A nanobody against a low-complexity protein from Allocoleopsis

A surface that mixes hydrocarbon, charge and exposed backbone poses several chemical problems at once. Nonpolar side chains need a cover of matching shape, while polar groups need partners to replace the water they lose. The site studied here, on a putative low-complexity protein from Allocoleopsis, offered such a mixture across its loops and short strands. All structures and binding outcomes described below were computed rather than measured.

The target sequence, possibly one domain of the protein, was: MKTKKAMKTSELLSRYAVGQRDFRGANLMGAQLKKVNLSYADFSGADLRGANLTSANLSYANLQEATLTGANLTEANLTKVNLTQTHIHEANFSRANLRGAIMPDGVIQT

The starting nanobody was: QVQLQESGGGLVQPGGSLRLSCAASGSISGLFRMGWYRQDPGKGRELVALIYYPGIIVYAGSVKGRFTISRDNAKNTVYLEMSSLKPEDTAVYYCNAKLSRSGFSFSDFWGQGTQVTVSS

Folding the sequences together gives this model.
Amino acid sequence: MKTKKAMKTSELLSRYAVGQRDFRGANLMGAQLKKVNLSYADFSGADLRGANLTSANLSYANLQEATLTGANLTEANLTKVNLTQTHIHEANFSRANLRGAIMPDGVIQT
Amino acid sequence: QVQLQESGGGLVQPGGSLRLSCAASGSISGLFRMGWYRQDPGKGRELVALIYYPGIIVYAGSVKGRFTISRDNAKNTVYLEMSSLKPEDTAVYYCNAKLSRSGFSFSDFWGQGTQVTVSS
């Protein structure tokens, strides 16, 4: 069992800018992603432990089975995000917009 | 094993207020969320309010703006402040706790229920 090679923030953003949305399983532990636009991206199974996602736009993103332990999502746009089976322990969701989000146990936030 | 003790129900006039509380005890390691469901006779339980471990709160649309859920982590107790109560809020209110035992294998625990009756 091997830790996936870390994806650099610059690589992620370059791929996103040219239309890529498939980042399933990406290793983004500790990534600095403040205020970035990652809407509609597929981060299923991604490792986002300790990532700084302050004020990031993750609307409509898929975070199913991702790990957000210790991530900072303060003021993030998480509208309609899929958090099914996402590890959210110790994550900071202060002032995040979770309207329409699917919570880790399947409850839809209204 | 988890035990949930509800209190605070009763009879109240329309427009009135009640405060429900639910204390969790026992083997509460892995507590994922707590909250309240309610049930009319002959119907399934419907969501009222939930509070998740990192503090995320979900309300049913019918109670949003009138009910407030909160949690005292030191006492493992969740509260439901109900205001502007309407006859349609009449129901048995059940405390629910969901624990994560292994990954996302959840165990649900339920209180005995407390009656809330809103009538003139």

Residues were numbered sequentially along each chain, not by an antibody scheme. Replaced residues always belonged to the binder, and the residues they touched belonged to the target. Each variant was built on and compared with the current lead, the best design up to that point.

The binder was first altered by proline in place of Tyr59, a CDR2 residue whose backbone hydrogen-bonded to the target's Thr110. Its predicted grip stayed about as it was. The proline only grazed Thr110, and the binder's Lys98 lost contact with the target's Asp105, so neither contact seemed indispensable. The starting design remained the current lead.

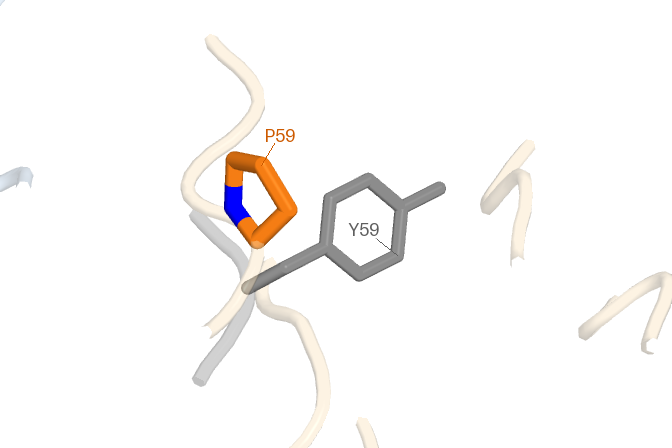
Proline in place of Tyr59, with old side chains gray, new ones orange and target residues blue in these close-ups, although none lies near enough to be drawn here. Each close-up shows one of several predicted models, with close polar atoms joined by dashes; the discussion ignores those that don't recur across predictions.

The next variant had histidine in place of Arg33, in CDR1, and serine in place of Phe104, in CDR3. The arginine had formed a salt bridge with Asp105, and the phenylalanine had rested against Gln85, Thr86 and His87. There was reason to expect much weaker binding, and no reliable complex emerged. Histidine, being short and mostly uncharged, probably could not sustain the salt bridge, though its effect was not separated from the serine's.

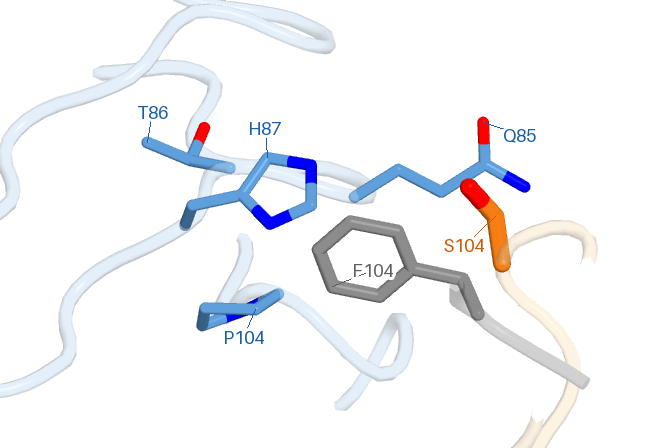
Serine in place of Phe104, with target Gln85, Thr86, His87 and Pro104.

Lysine in place of Leu50, a CDR2 residue lying against Val107, was combined with tryptophan in place of Phe104 beside the target's Gln85 loop. Predicted binding was severely impaired, and the binder's position was uncertain. A charge next to valine or an oversized ring at the loop could each have been responsible.

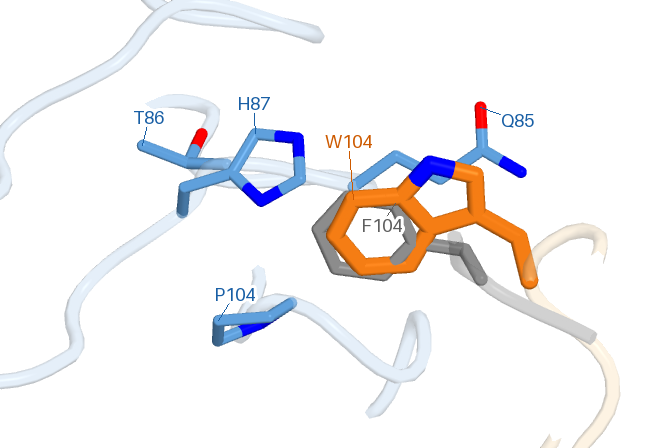
Tryptophan in place of Phe104, with target Gln85, Thr86, His87 and Pro104.

Within CDR2, one variant carried asparagine in place of Tyr52, aspartate in place of Tyr53 and phenylalanine in place of Ile56. Tyr52 had touched Met103 and Asp105 and hydrogen-bonded to the latter, Tyr53 had met His89, and Ile56 had covered Phe93, Leu98 and Met103. With these in place, the binder was predicted to bind far worse and found no dependable position. So much of the loop's surface had changed that no single cause could be assigned.

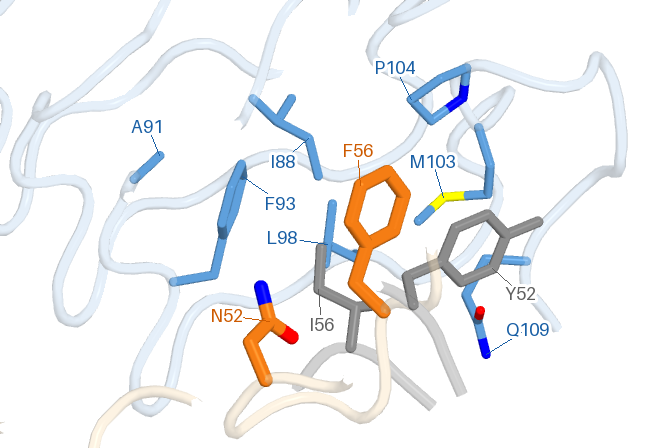
Phenylalanine in place of Ile56 and asparagine in place of Tyr52, with target residues including Ile88, Phe93, Leu98 and Met103.

Aspartate in place of Tyr52, the neighbor of Met103 and Asp105, was paired with leucine in place of Ile57, whose backbone bonded to Gln109. The modelled grip was greatly loosened, leaving no credible complex. Leucine can offer the same backbone groups as isoleucine, so suspicion fell mainly on the aspartate, which would bring negative charge toward Asp105.

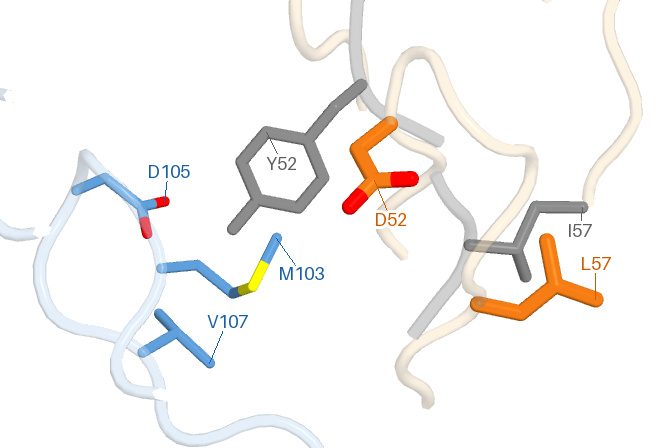
Aspartate in place of Tyr52 and leucine in place of Ile57, with target Met103, Asp105 and Val107.

Histidine in place of Tyr52 tested the contact with Met103 and Asp105 alone. Binding was expected to be much weaker, and the complex could not be modelled with confidence. An aromatic ring able to donate a hydrogen bond was apparently not enough, perhaps because histidine lacks tyrosine's reach and nonpolar area.

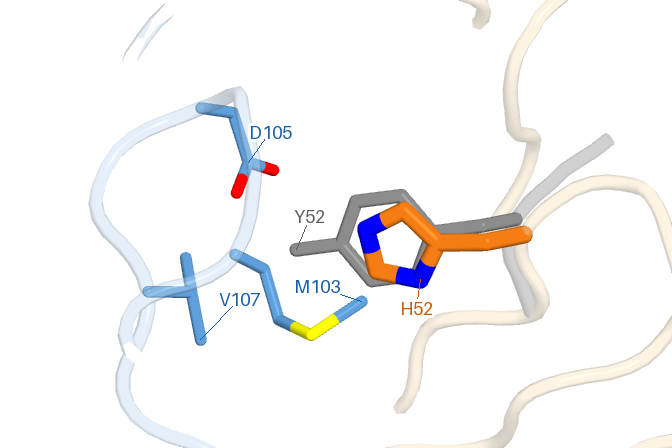
Histidine in place of Tyr52, with target Met103, Asp105 and Val107.

In CDR1 came leucine in place of Phe32, which had lain against the target's Pro104 and Asp105. Predicted binding was greatly improved, and this variant became the current lead. Leucine kept the same partners. Meanwhile the binder's Phe104 left Thr86 and His87, touched Glu65 and formed a backbone hydrogen bond with Gln85. The smaller side chain may have let the binder settle more comfortably, but the contacts alone did not explain so large a gain.

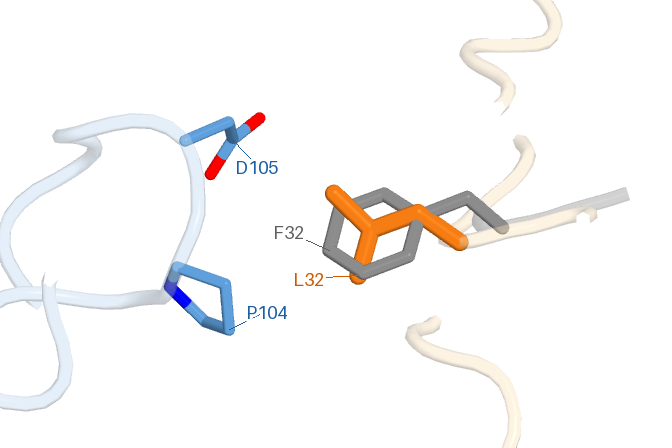
Leucine in place of Phe32, with target Pro104 and Asp105.

Asparagine in place of Leu31, proline in place of Leu50 and histidine in place of Phe104 followed together. The old residues had, respectively, brushed His89, rested on Val107, and met Glu65 and Gln85. The resulting binder was predicted to bind far worse, with no trustworthy placement. Proline may have distorted the strand carrying position 50, though the other replacements could not be excluded.

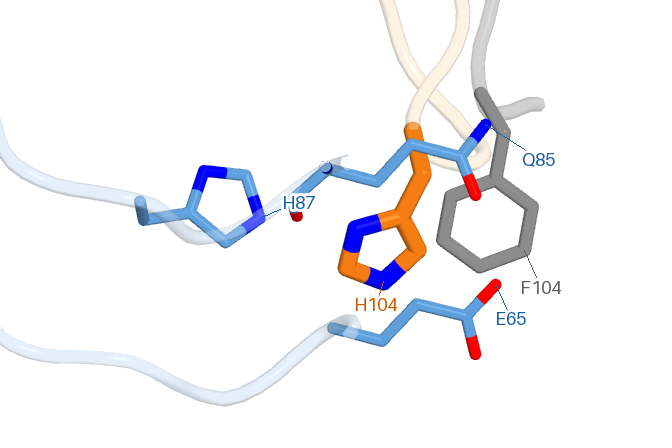
Histidine in place of Phe104, with target Glu65, Gln85 and His87.

CDR3 was then altered by arginine in place of Ser100, which had no lasting target contact, and alanine in place of Phe104, which touched Glu65 and Gln85. The predicted grip was tightened, making this the current lead. Arg100 lay along Gln85 and His87, hydrogen-bonding to both and to the backbone of Gln85 and Thr86. Ala104 retained the backbone bond to Gln85, and the binder's Phe106 gained contact with the target's Pro104. Arginine's long, donor-rich side chain suited this polar loop, and alanine may have made room for it.

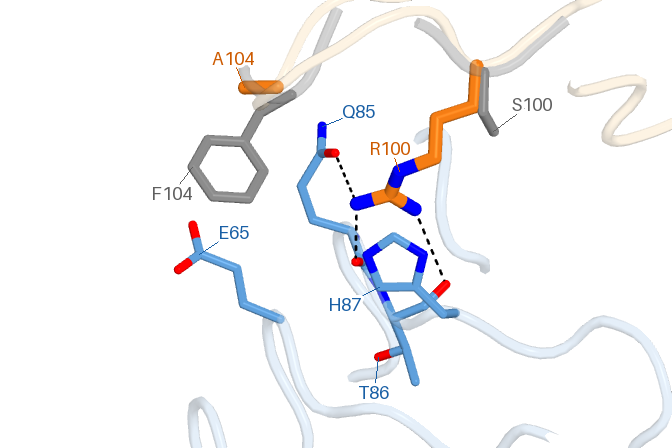
Arginine in place of Ser100 and alanine in place of Phe104, with target Glu65, Gln85, Thr86 and His87.

Another variant brought tyrosine in place of Leu32, glutamine in place of Ile57 and leucine in place of Arg100. These positions had engaged the target at Pro104 and Asp105, at Gln109, and along the Gln85 loop, respectively. There was reason to expect much weaker binding, and no convincing complex was found. Restoring a large ring at position 32 and removing arginine's hydrogen bonds were both plausible causes.

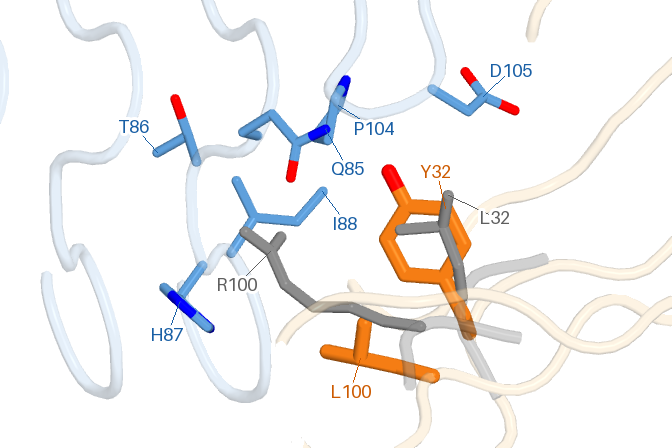
Tyrosine in place of Leu32 and leucine in place of Arg100, with target residues including Gln85, His87, Pro104 and Asp105.

Leucine in place of Arg100 was next tried alone, at the position bonded to Gln85, Thr86 and His87. Predicted binding was impaired, though less severely. Leucine touched only His87, and new contacts from the binder's Tyr52 to the target's Pro104 and from its Ala104 to Gln85 did not compensate. The arginine's hydrogen bonds therefore appeared to matter.

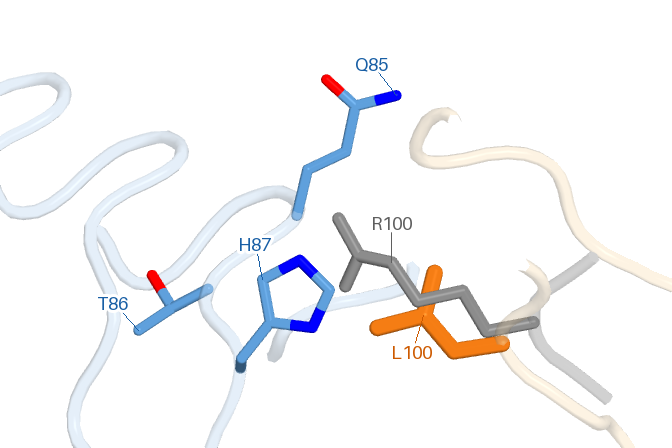
Leucine in place of Arg100, with target Gln85, Thr86 and His87.

Proline in place of Ile56, over Phe93, Leu98 and Met103, accompanied valine in place of Phe106, a CDR3 residue touching Gln85, Pro104 and Asp105. With both in place, the binder was computed to bind far worse. Proline no longer reached Met103, valine made no steady contact, and the binder's Arg100 and Ala104 each lost a hydrogen bond to Gln85. The smaller side chains probably left gaps in both regions.

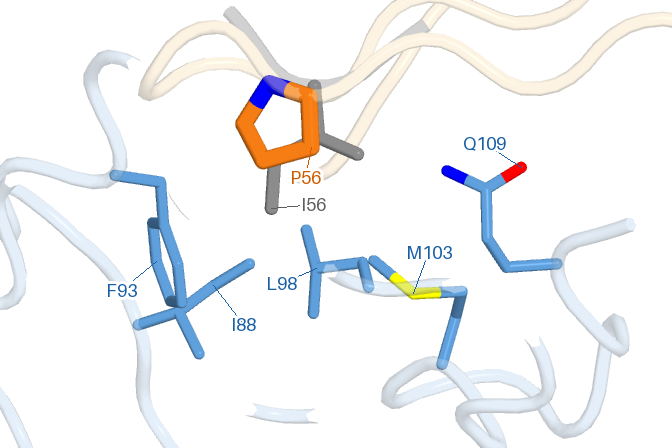
Proline in place of Ile56, with target Ile88, Phe93, Leu98, Met103 and Gln109.

The binder was altered by isoleucine alone in place of Tyr52, again facing Met103 and Asp105. Its predicted grip was greatly loosened, and its position became uncertain. Nonpolar character by itself seemed insufficient, since isoleucine has neither the flat ring nor a hydroxyl to offer Asp105.

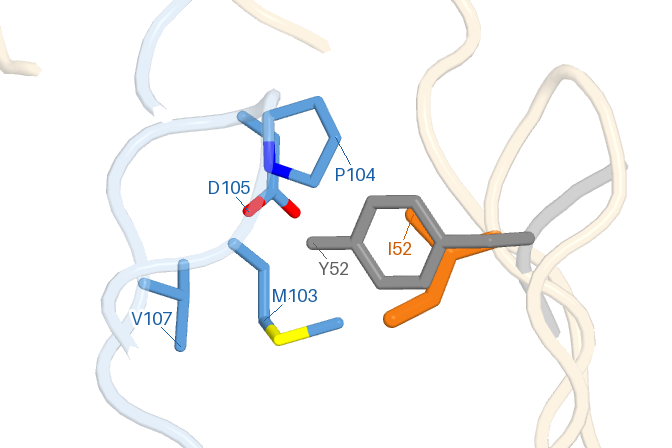
Isoleucine in place of Tyr52, with target Met103, Pro104, Asp105 and Val107.

Phenylalanine in place of Ile56 returned with histidine in place of Ile57 and lysine in place of Phe106. The old residues had respectively covered the patch around Phe93, bonded to Gln109, and touched Gln85, Pro104 and Asp105. Binding was expected to be much weaker. Phe56 reached further, adding Leu83, Ile88 and Pro104, and the binder's Tyr53 gained a bond to the backbone of Glu90. However, the binder's Pro54 lost Ile88 and Phe93, its Leu32 lost Pro104, His57 lost the bond to Gln109, and Lys106 found no stable partner. The larger ring may have won its contacts by displacing its neighbors, although it was not tested alone.

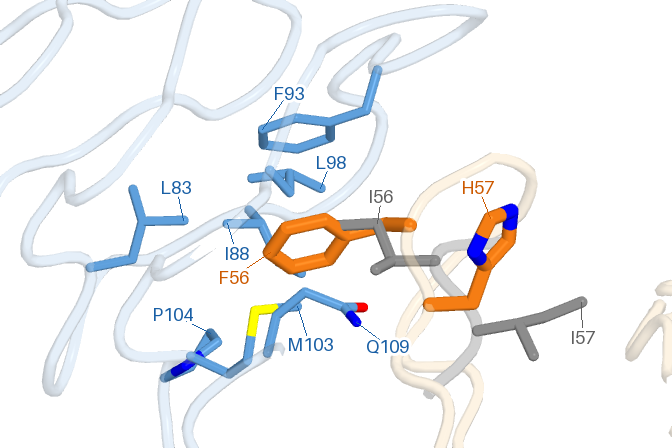
Phenylalanine in place of Ile56 and histidine in place of Ile57, with target residues including Leu83, Ile88, Phe93 and Gln109.

Threonine in place of Tyr53, asparagine in place of Val58 and arginine in place of Lys98 changed the side chains that had touched His89, Val107 and Gln109, and Asp105, respectively. Predicted binding was improved, and this variant became the current lead. Asn58 hydrogen-bonded to Thr110 and to the backbone of Ile108 and Thr110, while Arg98 formed a salt bridge with Asp105. Thr53 scarcely reached His89, the binder's Tyr52 gained Ile88, and its Phe106 lost Pro104. The new polar pairings offered a likely explanation, though no replacement could be credited individually.

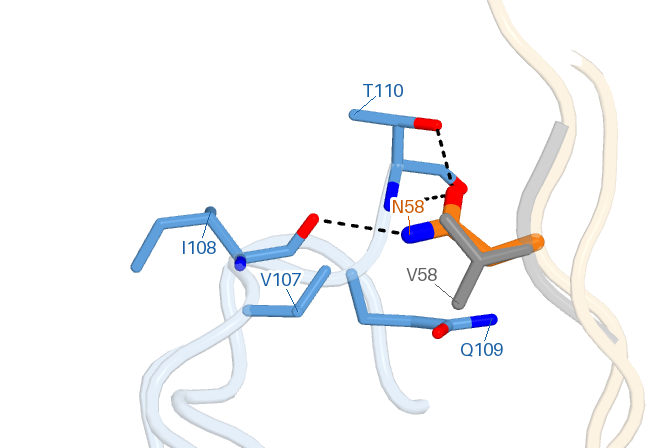
Asparagine in place of Val58, with target Val107, Ile108, Gln109 and Thr110.

Arginine in place of Tyr52, aspartate in place of Ile57 and isoleucine in place of Phe106 were introduced together. Tyr52 now touched Ile88, Met103 and Asp105, Ile57 bonded to Gln109, and Phe106 met Gln85 and Asp105. So changed, the binder was predicted to bind far worse and had no reliable position. Arginine might have complemented Asp105 but probably suited the nonpolar neighbors poorly, and the other replacements may also have contributed.

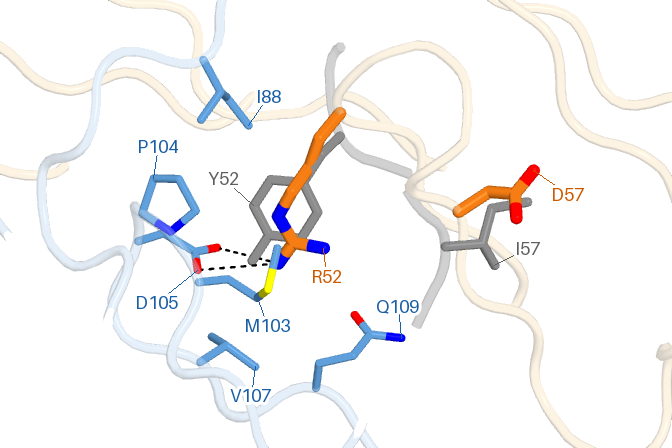
Arginine in place of Tyr52 and aspartate in place of Ile57, with target residues including Ile88, Met103, Asp105 and Gln109.

Aspartate in place of Tyr52 was then made singly, among Ile88, Met103 and Asp105. The modelled grip was greatly loosened, and no dependable complex resulted. This replacement was sufficient by itself, presumably because it removed nonpolar cover and brought like charges together.

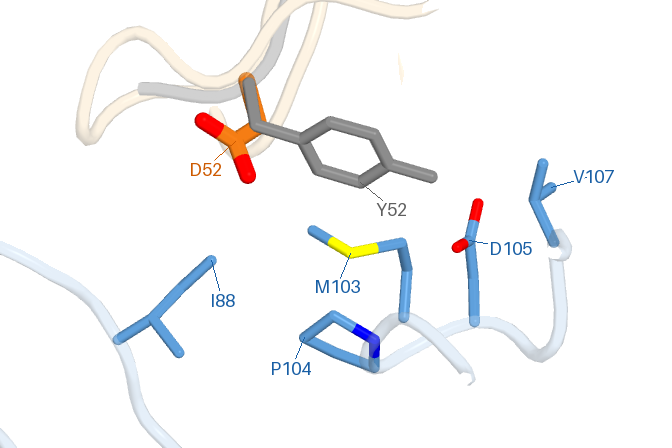
Aspartate in place of Tyr52, laid onto the earlier design's pose, with target Ile88, Met103, Pro104, Asp105 and Val107.

Isoleucine in place of Tyr52 was combined with glycine in place of Arg98, exchanging both a hydrogen-bond donor and a salt-bridge partner of Asp105. There was reason to expect much weaker binding, with no credible placement. Isoleucine alone had already had that effect, so the glycine's cost could not be judged.

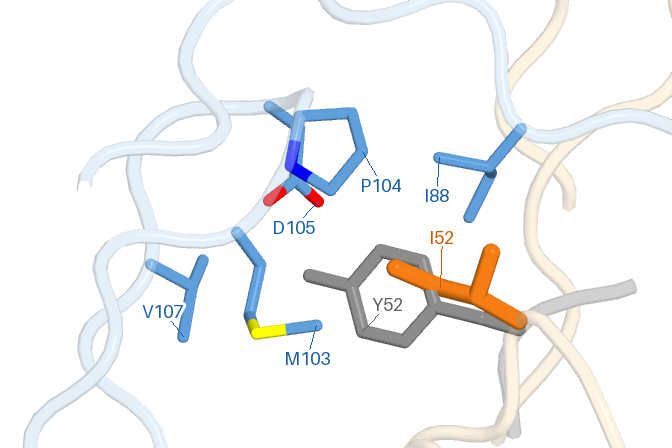
Isoleucine in place of Tyr52, with target Ile88, Met103, Pro104, Asp105 and Val107.

Histidine in place of Arg33, phenylalanine in place of Tyr52 and leucine in place of Ala104 involved two partners of Asp105 and a backbone partner of Gln85. Predicted binding was severely impaired, and the complex was again uncertain. Losing the salt bridge and the hydroxyl together probably left Asp105 poorly satisfied, but the hydroxyl's own worth was not isolated.

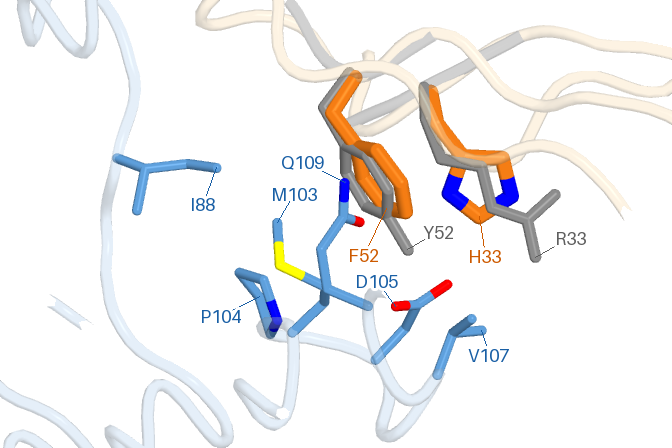
Phenylalanine in place of Tyr52 and histidine in place of Arg33, laid onto the earlier design's pose, with target residues including Ile88, Met103 and Asp105.

The best design overall carried Leu32, Thr53, Asn58, Arg98, Arg100 and Ala104. It was predicted to bind far better than the starting nanobody, through a confidently modelled interface.

Its sequence was: QVQLQESGGGLVQPGGSLRLSCAASGSISGLLRMGWYRQDPGKGRELVALIYTPGIINYAGSVKGRFTISRDNAKNTVYLEMSSLKPEDTAVYYCNARLRRSGASFSDFWGQGTQVTVSS

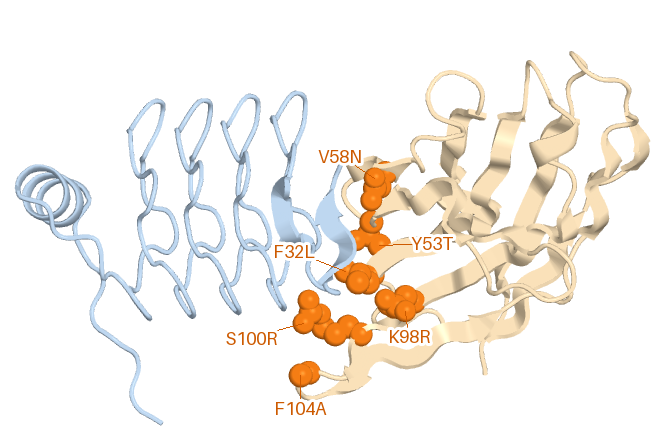
The whole final complex, with the target pale blue, the binder pale orange and side chains that differ from the start as orange spheres.

The predictions favored a binder that surrounded the target's Asp105 with positive charge, from Arg33 and Arg98, and with a hydrogen bond from Tyr52. That tyrosine also covered the target's Ile88 and Met103, and no variant that replaced it was tolerated. Nonpolar contacts were best served by moderate side chains: Leu32 against the target's Pro104, Leu50 against Val107, and Pro54 and Ile56 over the patch around Phe93. At the polar margins, the favored design used Arg100, alongside a small Ala104, to bond with the target's Gln85 loop, and Asn58 to bond with its terminal strand and Thr110.

The clearest things to avoid, by these predictions, were aspartate, histidine or isoleucine at binder position 52, a large ring at 32 and a purely nonpolar side chain such as leucine at 100. Keeping Arg33, Leu50, Ile56, Ile57 and Phe106 also appeared prudent, although those positions were only ever changed in combination.